# Designing a minibinder against a YokE-like PH domain protein

The target is a YokE-like PH domain-containing protein from Chloroflexota.

Target sequence: MGDYNRSTKEISFEQITPDVMQSINQYIEKYNLGDILKDVSQCIISTSEKIKKGLFGGAGPKLLVQTAILTNRWLILADRVDQNAIYIRTMQLSDITVEDYEKSSFYKMIPDTGLNISGMVTDASENGTFFLPLGKDAAGDKFKEAVIRLVQEAKK

Starting binder: SKKKKEELKKALKKFLEKLAKENKIKGKFDDLVKEIIELLDKFSDVATAAKKVIRLIHKDYPGVPISESFFKELTKILRKYIKIKK

Folding the sequences together gives this model.
Amino acid sequence: MGDYNRSTKEISFEQITPDVMQSINQYIEKYNLGDILKDVSQCIISTSEKIKKGLFGGAGPKLLVQTAILTNRWLILADRVDQNAIYIRTMQLSDITVEDYEKSSFYKMIPDTGLNISGMVTDASENGTFFLPLGKDAAGDKFKEAVIRLVQEAKK
Amino acid sequence: SKKKKEELKKALKKFLEKLAKENKIKGKFDDLVKEIIELLDKFSDVATAAKKVIRLIHKDYPGVPISESFFKELTKILRKYIKIKK
Repeated sequence: MGDYNRSTKEISFEQITPDVMQSINQYIEKYNLGDILKDVSQCIISTSEKIKKGLFGGAGPKLLVQTAILTNRWLILADRVDQNAIYIRTMQLSDITVEDYEKSSFYKMIPDTGLNISGMVTDASENGTFFLPLGKDAAGDKFKEAVIRLVQEAKK
Repeated sequence: SKKKKEELKKALKKFLEKLAKENKIKGKFDDLVKEIIELLDKFSDVATAAKKVIRLIHKDYPGVPISESFFKELTKILRKYIKIKK
């Protein structure tokens, strides 16, 4: 049941496009987050493209382009769904738990690749759960392992 | 019954539209609702069913957080319609 082709590319911090960086900086100012972009460990672009299922398409959006910044203390996500406005999520690594989706109980029924994330994001009023889709490729695997490791380190 | 299944479809569509509005997502949910209904036909455990529905939502809309409030609302919808016995 893989409805999306997911792929991941590692980028440098300087390769993040200006409109994405502007959205991130506006969010940082709005929520008074300070210098959360310090000590960047890894940046990626993760792309999810809908697999065509005939002339009428299917459920869900056709394209998700996700820019992610991982620091020693923060995970910052900038999502663009079907060329709509950029949606920002930020979370302290100490405030979340993560699970490799391929090791979850749902993998056999609904195959996919990425991370299940649970916890508190900056602008939320309560805990929530969501998914970080990643390509089954070298950059996706590397980013997944880095998030897992840094979340564990943040809780020490 | 067919009537309860149609009521479930309407409730799920309304739930997804509320979730989408709060997260500023545009979409048509008829196909996702159909996919959810097909998955739910096999389950009598409401908590497991709710988790699977959340997974189907995250397949298409991964960045949308499902809060405890939305999880409770989903559970309430599913409890009304899921049979305990077959």

All structures and binding effects here are computed; none of these binders was made or measured.

## Round 1: E35K/P62L/E68N

In the binder, E35 and E68 lie near like charges, target D3 and E126. Binder P62 packs against target L64, F131 and P133, and its backbone hydrogen-bonds to that of F131. Predicted affinity decreases sharply, and no reliable complex emerges. Losing the rigid proline may outweigh any relief of repulsion, though the three effects cannot be separated.

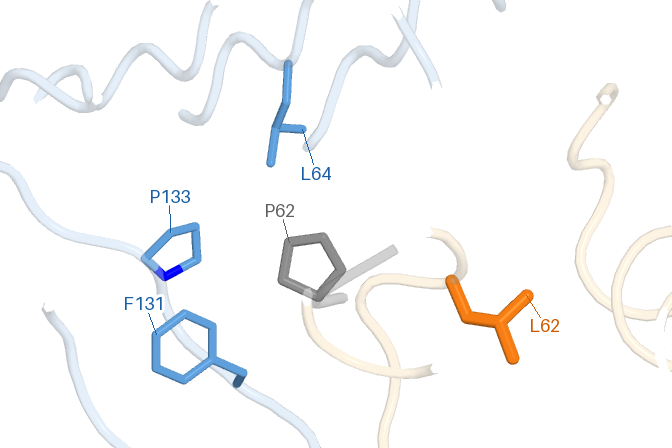
P62L laid onto the earlier pose, with the old side chain gray, the new one orange, and target L64, F131 and P133 blue. Each close-up shows one of several predicted models, with close polar atoms joined by dashes; the description keeps to bonds found in a majority of the models.

## Round 2: L39A/F43Y/R55E

Binder L39 grazes target M109, and F43 rests on it. R55 forms a salt bridge with target D112 and a hydrogen bond with Y101. These mutations are predicted to weaken binding greatly, leaving the pose uncertain. Placing a glutamate beside D112 is a plausible cause.

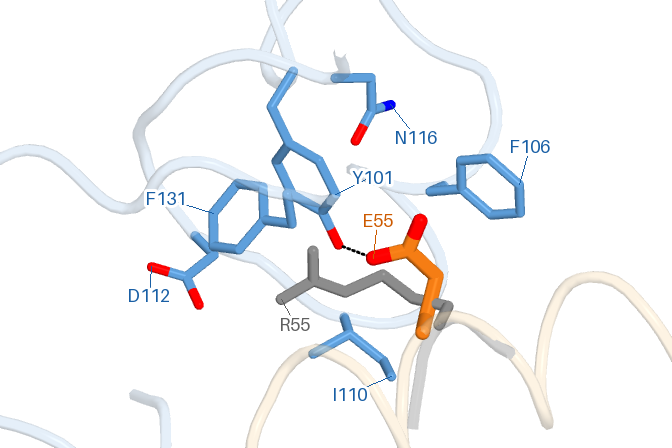
R55E with target Y101, F106, I110, D112 and F131.

## Round 3: R55E/D60E/E68F

The reversal at R55 now accompanies mutations at D60 and E68, near target D3 and E126 respectively. Again predicted affinity decreases steeply, with no dependable pose. The recurrence casts suspicion on R55E without isolating it.

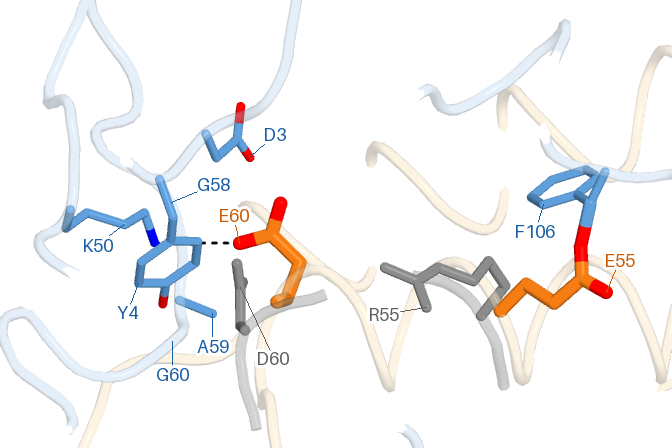
D60E and R55E with target D3, K50, G60 and F106.

## Round 4: L32M/K59M/D60E

Binder L32 brushes target A59, while K59 forms a salt bridge with target D3, the acid near binder D60. The variant is predicted to bind far more weakly. M32 packs on target A59 and E60 pairs with target K50, but M59 cannot keep the salt bridge. D3 thus loses a positive partner while still facing an acid, a likely penalty.

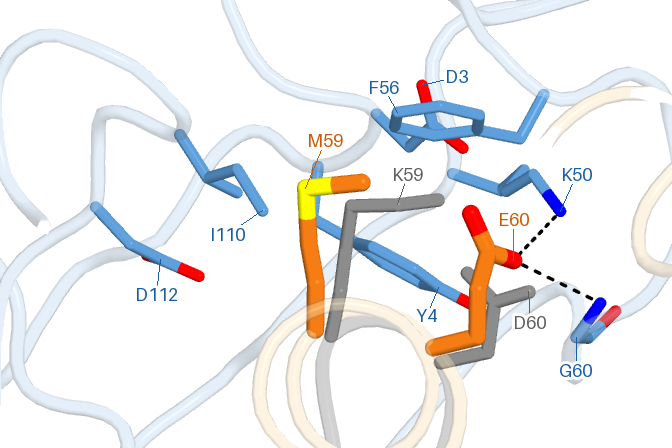
D60E and K59M with target D3, K50, F56 and G60.

## Round 5: F43I/H58Q/D60Y

F43 contacts target M109, H58 lies against target F130 and F131, and D60 touches target G60. Predicted affinity decreases. Y60 hydrogen-bonds to target D3, but I43 slips off M109 and Q58 leaves F131. The lost packing may cost more than the new bond returns.

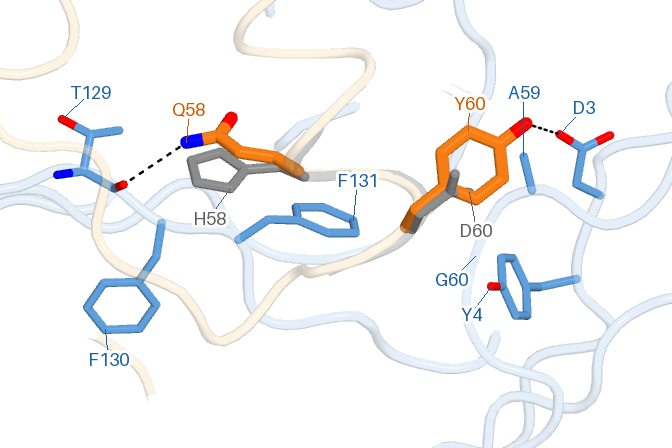
D60Y and H58Q with target D3, Y4, T129, F130 and F131.

## Round 6: L32R/E35D/P62Q

L32 borders target A59, E35 is near target D3, and P62 sits among target L64, F131 and P133. The set is predicted to weaken binding severely, and no trustworthy pose is found. A flexible, polar glutamine probably suits that hydrophobic patch less than proline does.

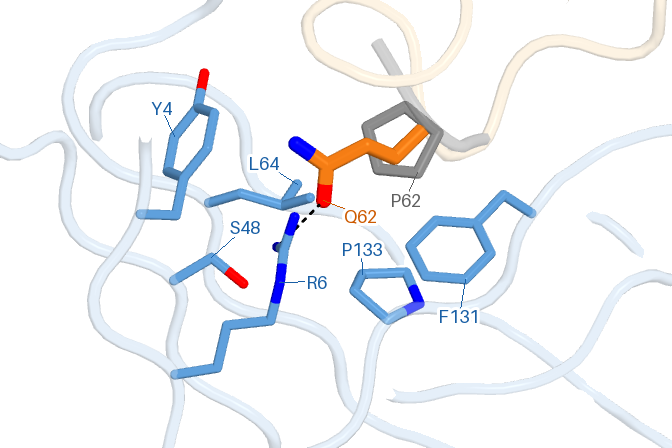
P62Q with target L64, F131 and P133.

## Round 7: K52H/G63H/P65T

K52 packs against target F106 and M109, whereas G63 and P65 only skim the target strands around R89 and F130. Predicted affinity increases, and this becomes the best design so far, carrying all three mutations forward.

H52 retains the F106 contact. H63 reaches target V81 and hydrogen-bonds to R89 through its backbone, T65 settles on target G128, and binder E68 gains a backbone bond to target N127. The likely benefit is a closer fit between the binder loop and the target sheet.

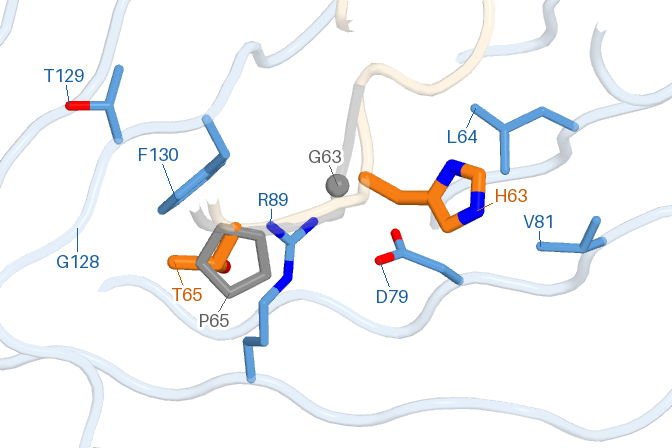
G63H and P65T with target V81, R89, G128 and F130.

## Round 8: L39M/D60A/P62A

L39 now packs on target M109 and D60 on target A59, while P62 still occupies its hydrophobic patch. The variant is predicted to bind much more weakly. Its pose shifts: M39 meets target F56, A60 makes no lasting contact, and A62 keeps only target P133. Alanine may be too small and too permissive to anchor the loop.

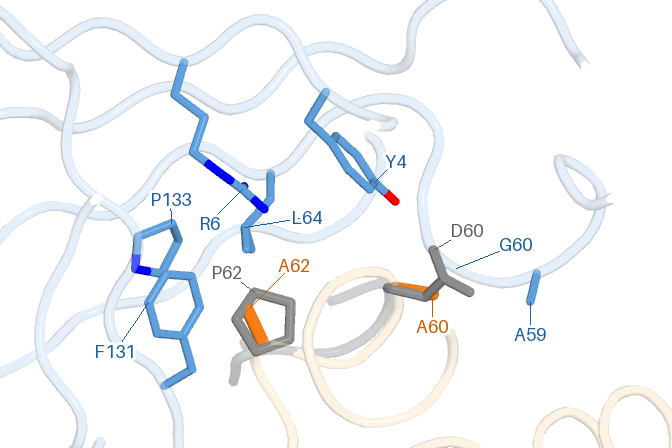
P62A and D60A with target A59, L64, F131 and P133.

## Round 9: P62W/V64Y/S67T

Alongside the P62 anchor, binder V64 lightly touches target T129 and F130, and S67 hydrogen-bonds to target E126. A large decrease in predicted affinity follows. W62 keeps the proline's contacts and adds target Y4 and S48, but T67 loses the E126 bond. Every P62 replacement so far accompanies a large loss, suggesting that proline's shape and rigidity matter more than bulk.

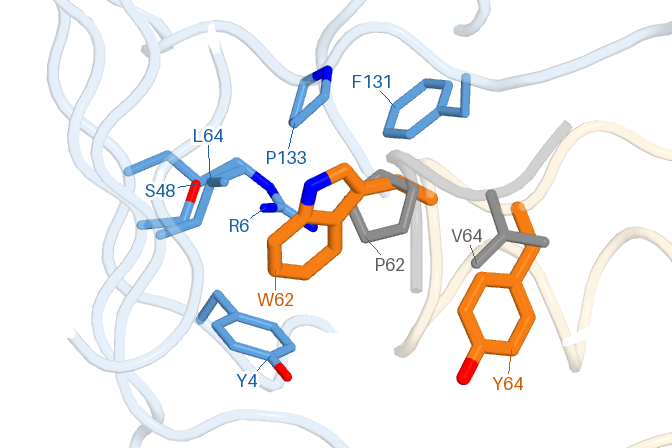
P62W and V64Y with target Y4, S48, L64, F131 and P133.

## Round 10: K24M/E35D/V64I

K24 rests on target Y87, E35 is near target D3, and V64 barely reaches the target sheet. Predicted affinity is essentially unchanged, and the mutations are not kept. M24 and I64 make only glancing contacts and D35 no steady one, so these positions appear peripheral.

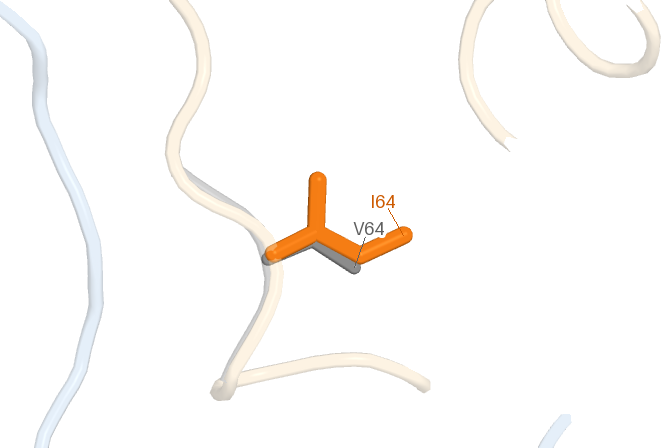
V64I, with no target residue near enough to draw.

## Round 11: K28R/L39V/Y61Q

K28 grazes target A59, and L39 contacts target M109. Y61 packs on target G60 and P61 and hydrogen-bonds to the G60 backbone. The mutations are predicted to weaken binding substantially. R28 stays marginal, V39 falls short of M109, and Q61 bonds to the A59 backbone but loses the packing. This glycine-rich target loop may need a broad ring against it.

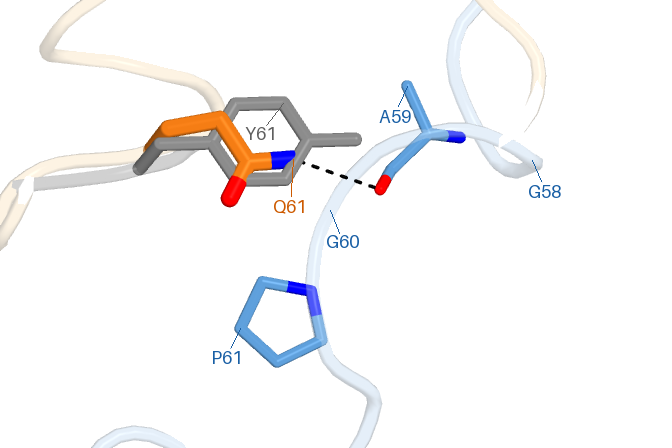
Y61Q with target G58, A59, G60 and P61.

## Round 12: K24Y/H58F/Y61I

K24 touches target Y87, H58 hydrogen-bonds to the backbone of target T129, and Y61 covers target G60 and P61. Predicted affinity decreases greatly. Y24 gains a backbone bond to Y87, but F58 packs without the T129 bond and I61 disengages. The result is consistent with a need for a polar group at 58 and tyrosine at 61.

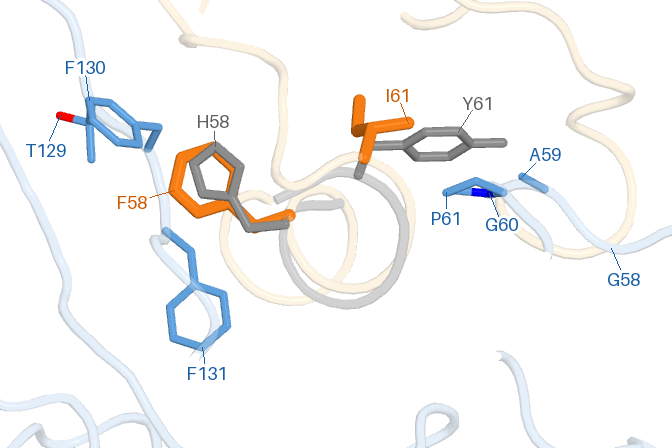
H58F and Y61I with target G60, P61, T129, F130 and F131.

## Round 13: K28E/R55A/D60K

K28 makes little contact, and D60 remains near the like charge of target D3. R55 bonds to target Y101 and D112 but lies close to positively charged target R6. The variant is predicted to bind more tightly and becomes the best design so far, with all three mutations retained.

K60 turns repulsion from D3 into a salt bridge, and E28 has no steady contact. A55 touches only target F106, while binder K59 now packs on target Y101, D112 and F131, former partners of the arginine. Better charge matching and this repacking probably both help. Arginine is evidently dispensable, so the trouble with R55E may have been its negative charge.

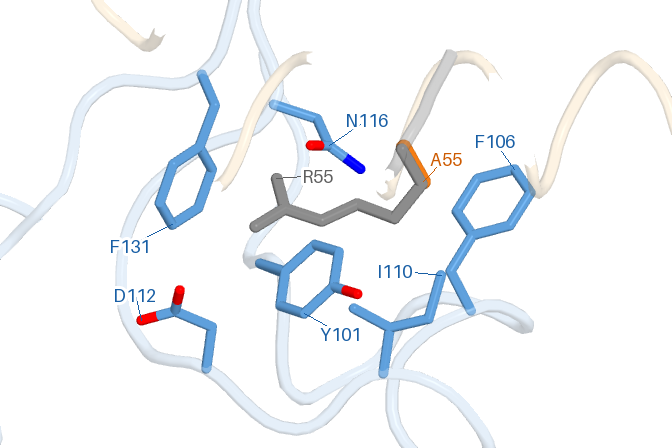
R55A with target Y101, F106, I110, D112 and F131.

## Round 14: H58N/K59V/E68K

H58 hydrogen-bonds to target T129, K59 lies against target Y101, D112 and F131, and E68 makes a backbone bond with target N127. Predicted affinity holds about level, so the best design so far stands. N58 still bonds to T129, V59 preserves the packing, and K68 keeps the backbone bond. In this setting, position 59 seems to need fit more than charge.

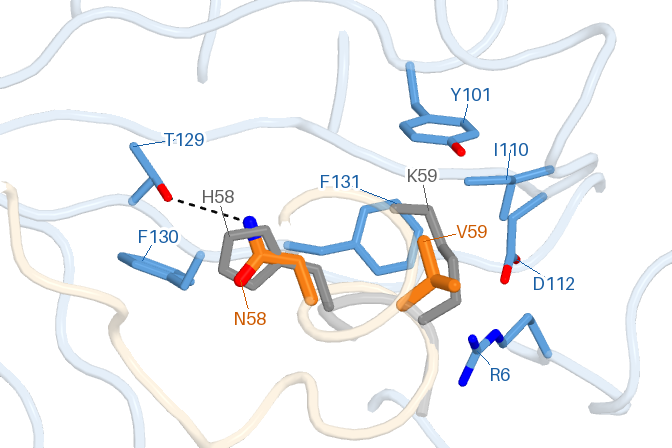
K59V and H58N with target Y101, D112, T129, F130 and F131.

## Round 15: E35Q/F43Y/K59F

E35 neighbors target D3, F43 packs on target M109, and K59 sits by target Y101 and F131. This combination is predicted to weaken binding considerably. Q35 makes no stable contact, Y43 scarcely reaches M109, and F59 trades Y101 and F131 for target G2, D3 and I110. The larger rings may fit both sites poorly.

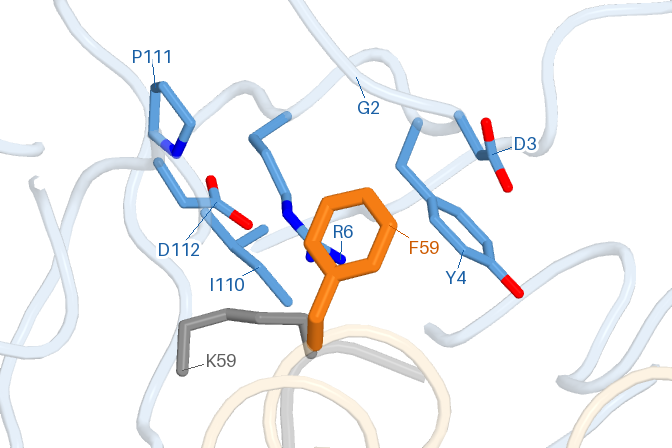
K59F with target G2, D3, R6, I110 and D112.

## Round 16: H52I/I66F/E68Q

H52 contacts target F106 and M109, while I66 and E68 pair their backbones with target T129 and N127. Predicted affinity decreases. I52 and F66 preserve their contacts, but Q68 loses the N127 bond, and binder H58 loses its hold on target F130 and the T129 backbone. Loosening along this edge of the sheet is a possible explanation.

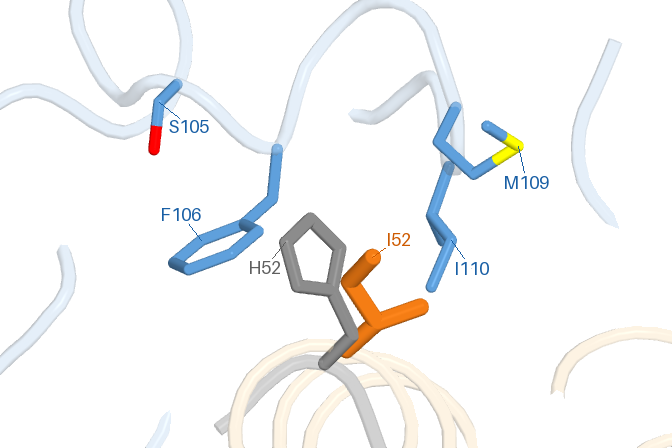
H52I with target S105, F106, M109 and I110.

## Round 17: A55L/K59G/S69Q

A55 touches target F106, K59 packs on target Y101, D112 and F131, and S69 bonds to target E126 through both backbone and side chain. The variant is predicted to bind far more weakly. L55 gains no new partner, Q69 keeps only the backbone bond, and G59 loses its packing. Glycine may also destabilize the helix.

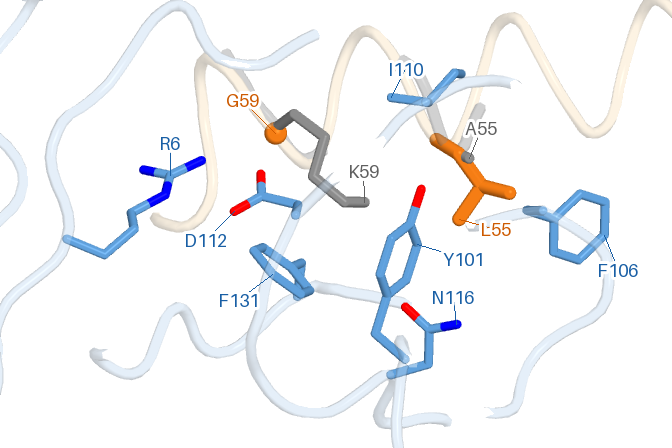
K59G and A55L with target Y101, F106, D112 and F131.

## Round 18: L32F/K42A/L56E

L32 rests on target A59, K42 on target M109, and L56 grazes target I110. The mutations are predicted to weaken binding. F32 keeps its contact, but A42 leaves M109, as do binder L39 and F43. E56 packs on I110 while bringing a like charge near target D3. Both the lost packing and the repulsion probably contribute.

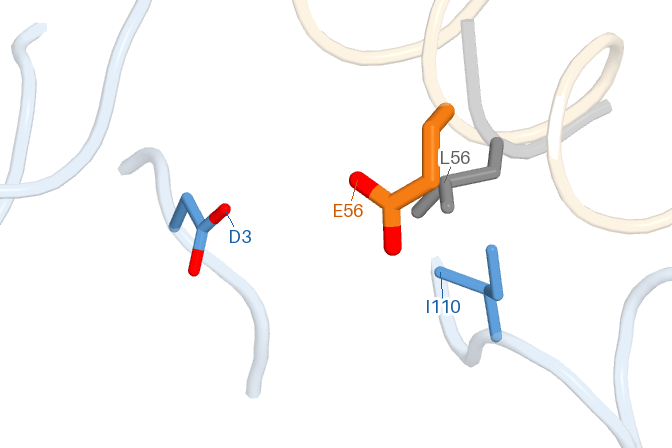
L56E with target D3 and I110.

## The final design

The best design overall comes from round 13 and carries K28E/K52H/R55A/D60K/G63H/P65T. It is predicted to bind far more tightly than the starting binder, with a confidently modelled interface.

Final binder: SKKKKEELKKALKKFLEKLAKENKIKGEFDDLVKEIIELLDKFSDVATAAKHVIALIHKKYPHVTISESFFKELTKILRKYIKIKK

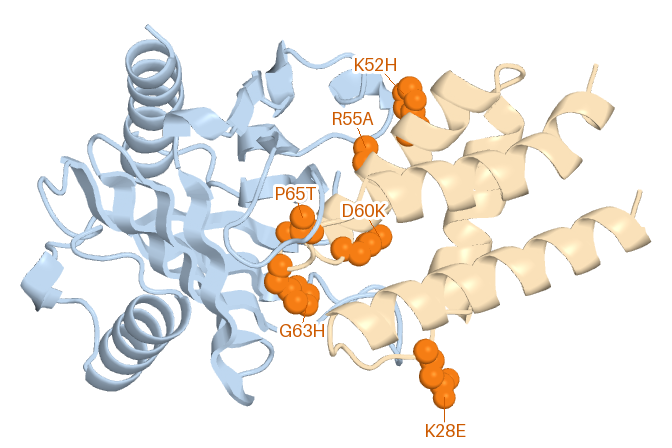
The final complex, with the target pale blue, the binder pale orange and the mutated side chains as orange spheres.

## What this target wants

Because mutations came in groups, preferences at single positions remain inferences. The predictions favor a binder loop fitted closely to the target sheet: tyrosine at 61 against target G60 and P61, proline at 62 against target L64, F131 and P133, histidine at 63 reaching target V81, and threonine at 65 bonding to target R89. Beyond these, binder 66 and 68 pair their backbones with target T129 and N127, and serine at 69 bonds to target E126.

On the preceding helix, they favor alanine at 55, a hydrogen-bonding side chain at 58 for target T129, lysine or valine at 59 against target Y101 and F131, and lysine at 60 opposite target D3. Binder L39, K42, F43 and H52 cover target M109, with H52 also meeting F106.

They disfavor acids at 55, 56 or 60, near target D112 and D3, as well as replacing binder Y61 or P62, placing glycine or phenylalanine at 59, and stripping the packing from target M109.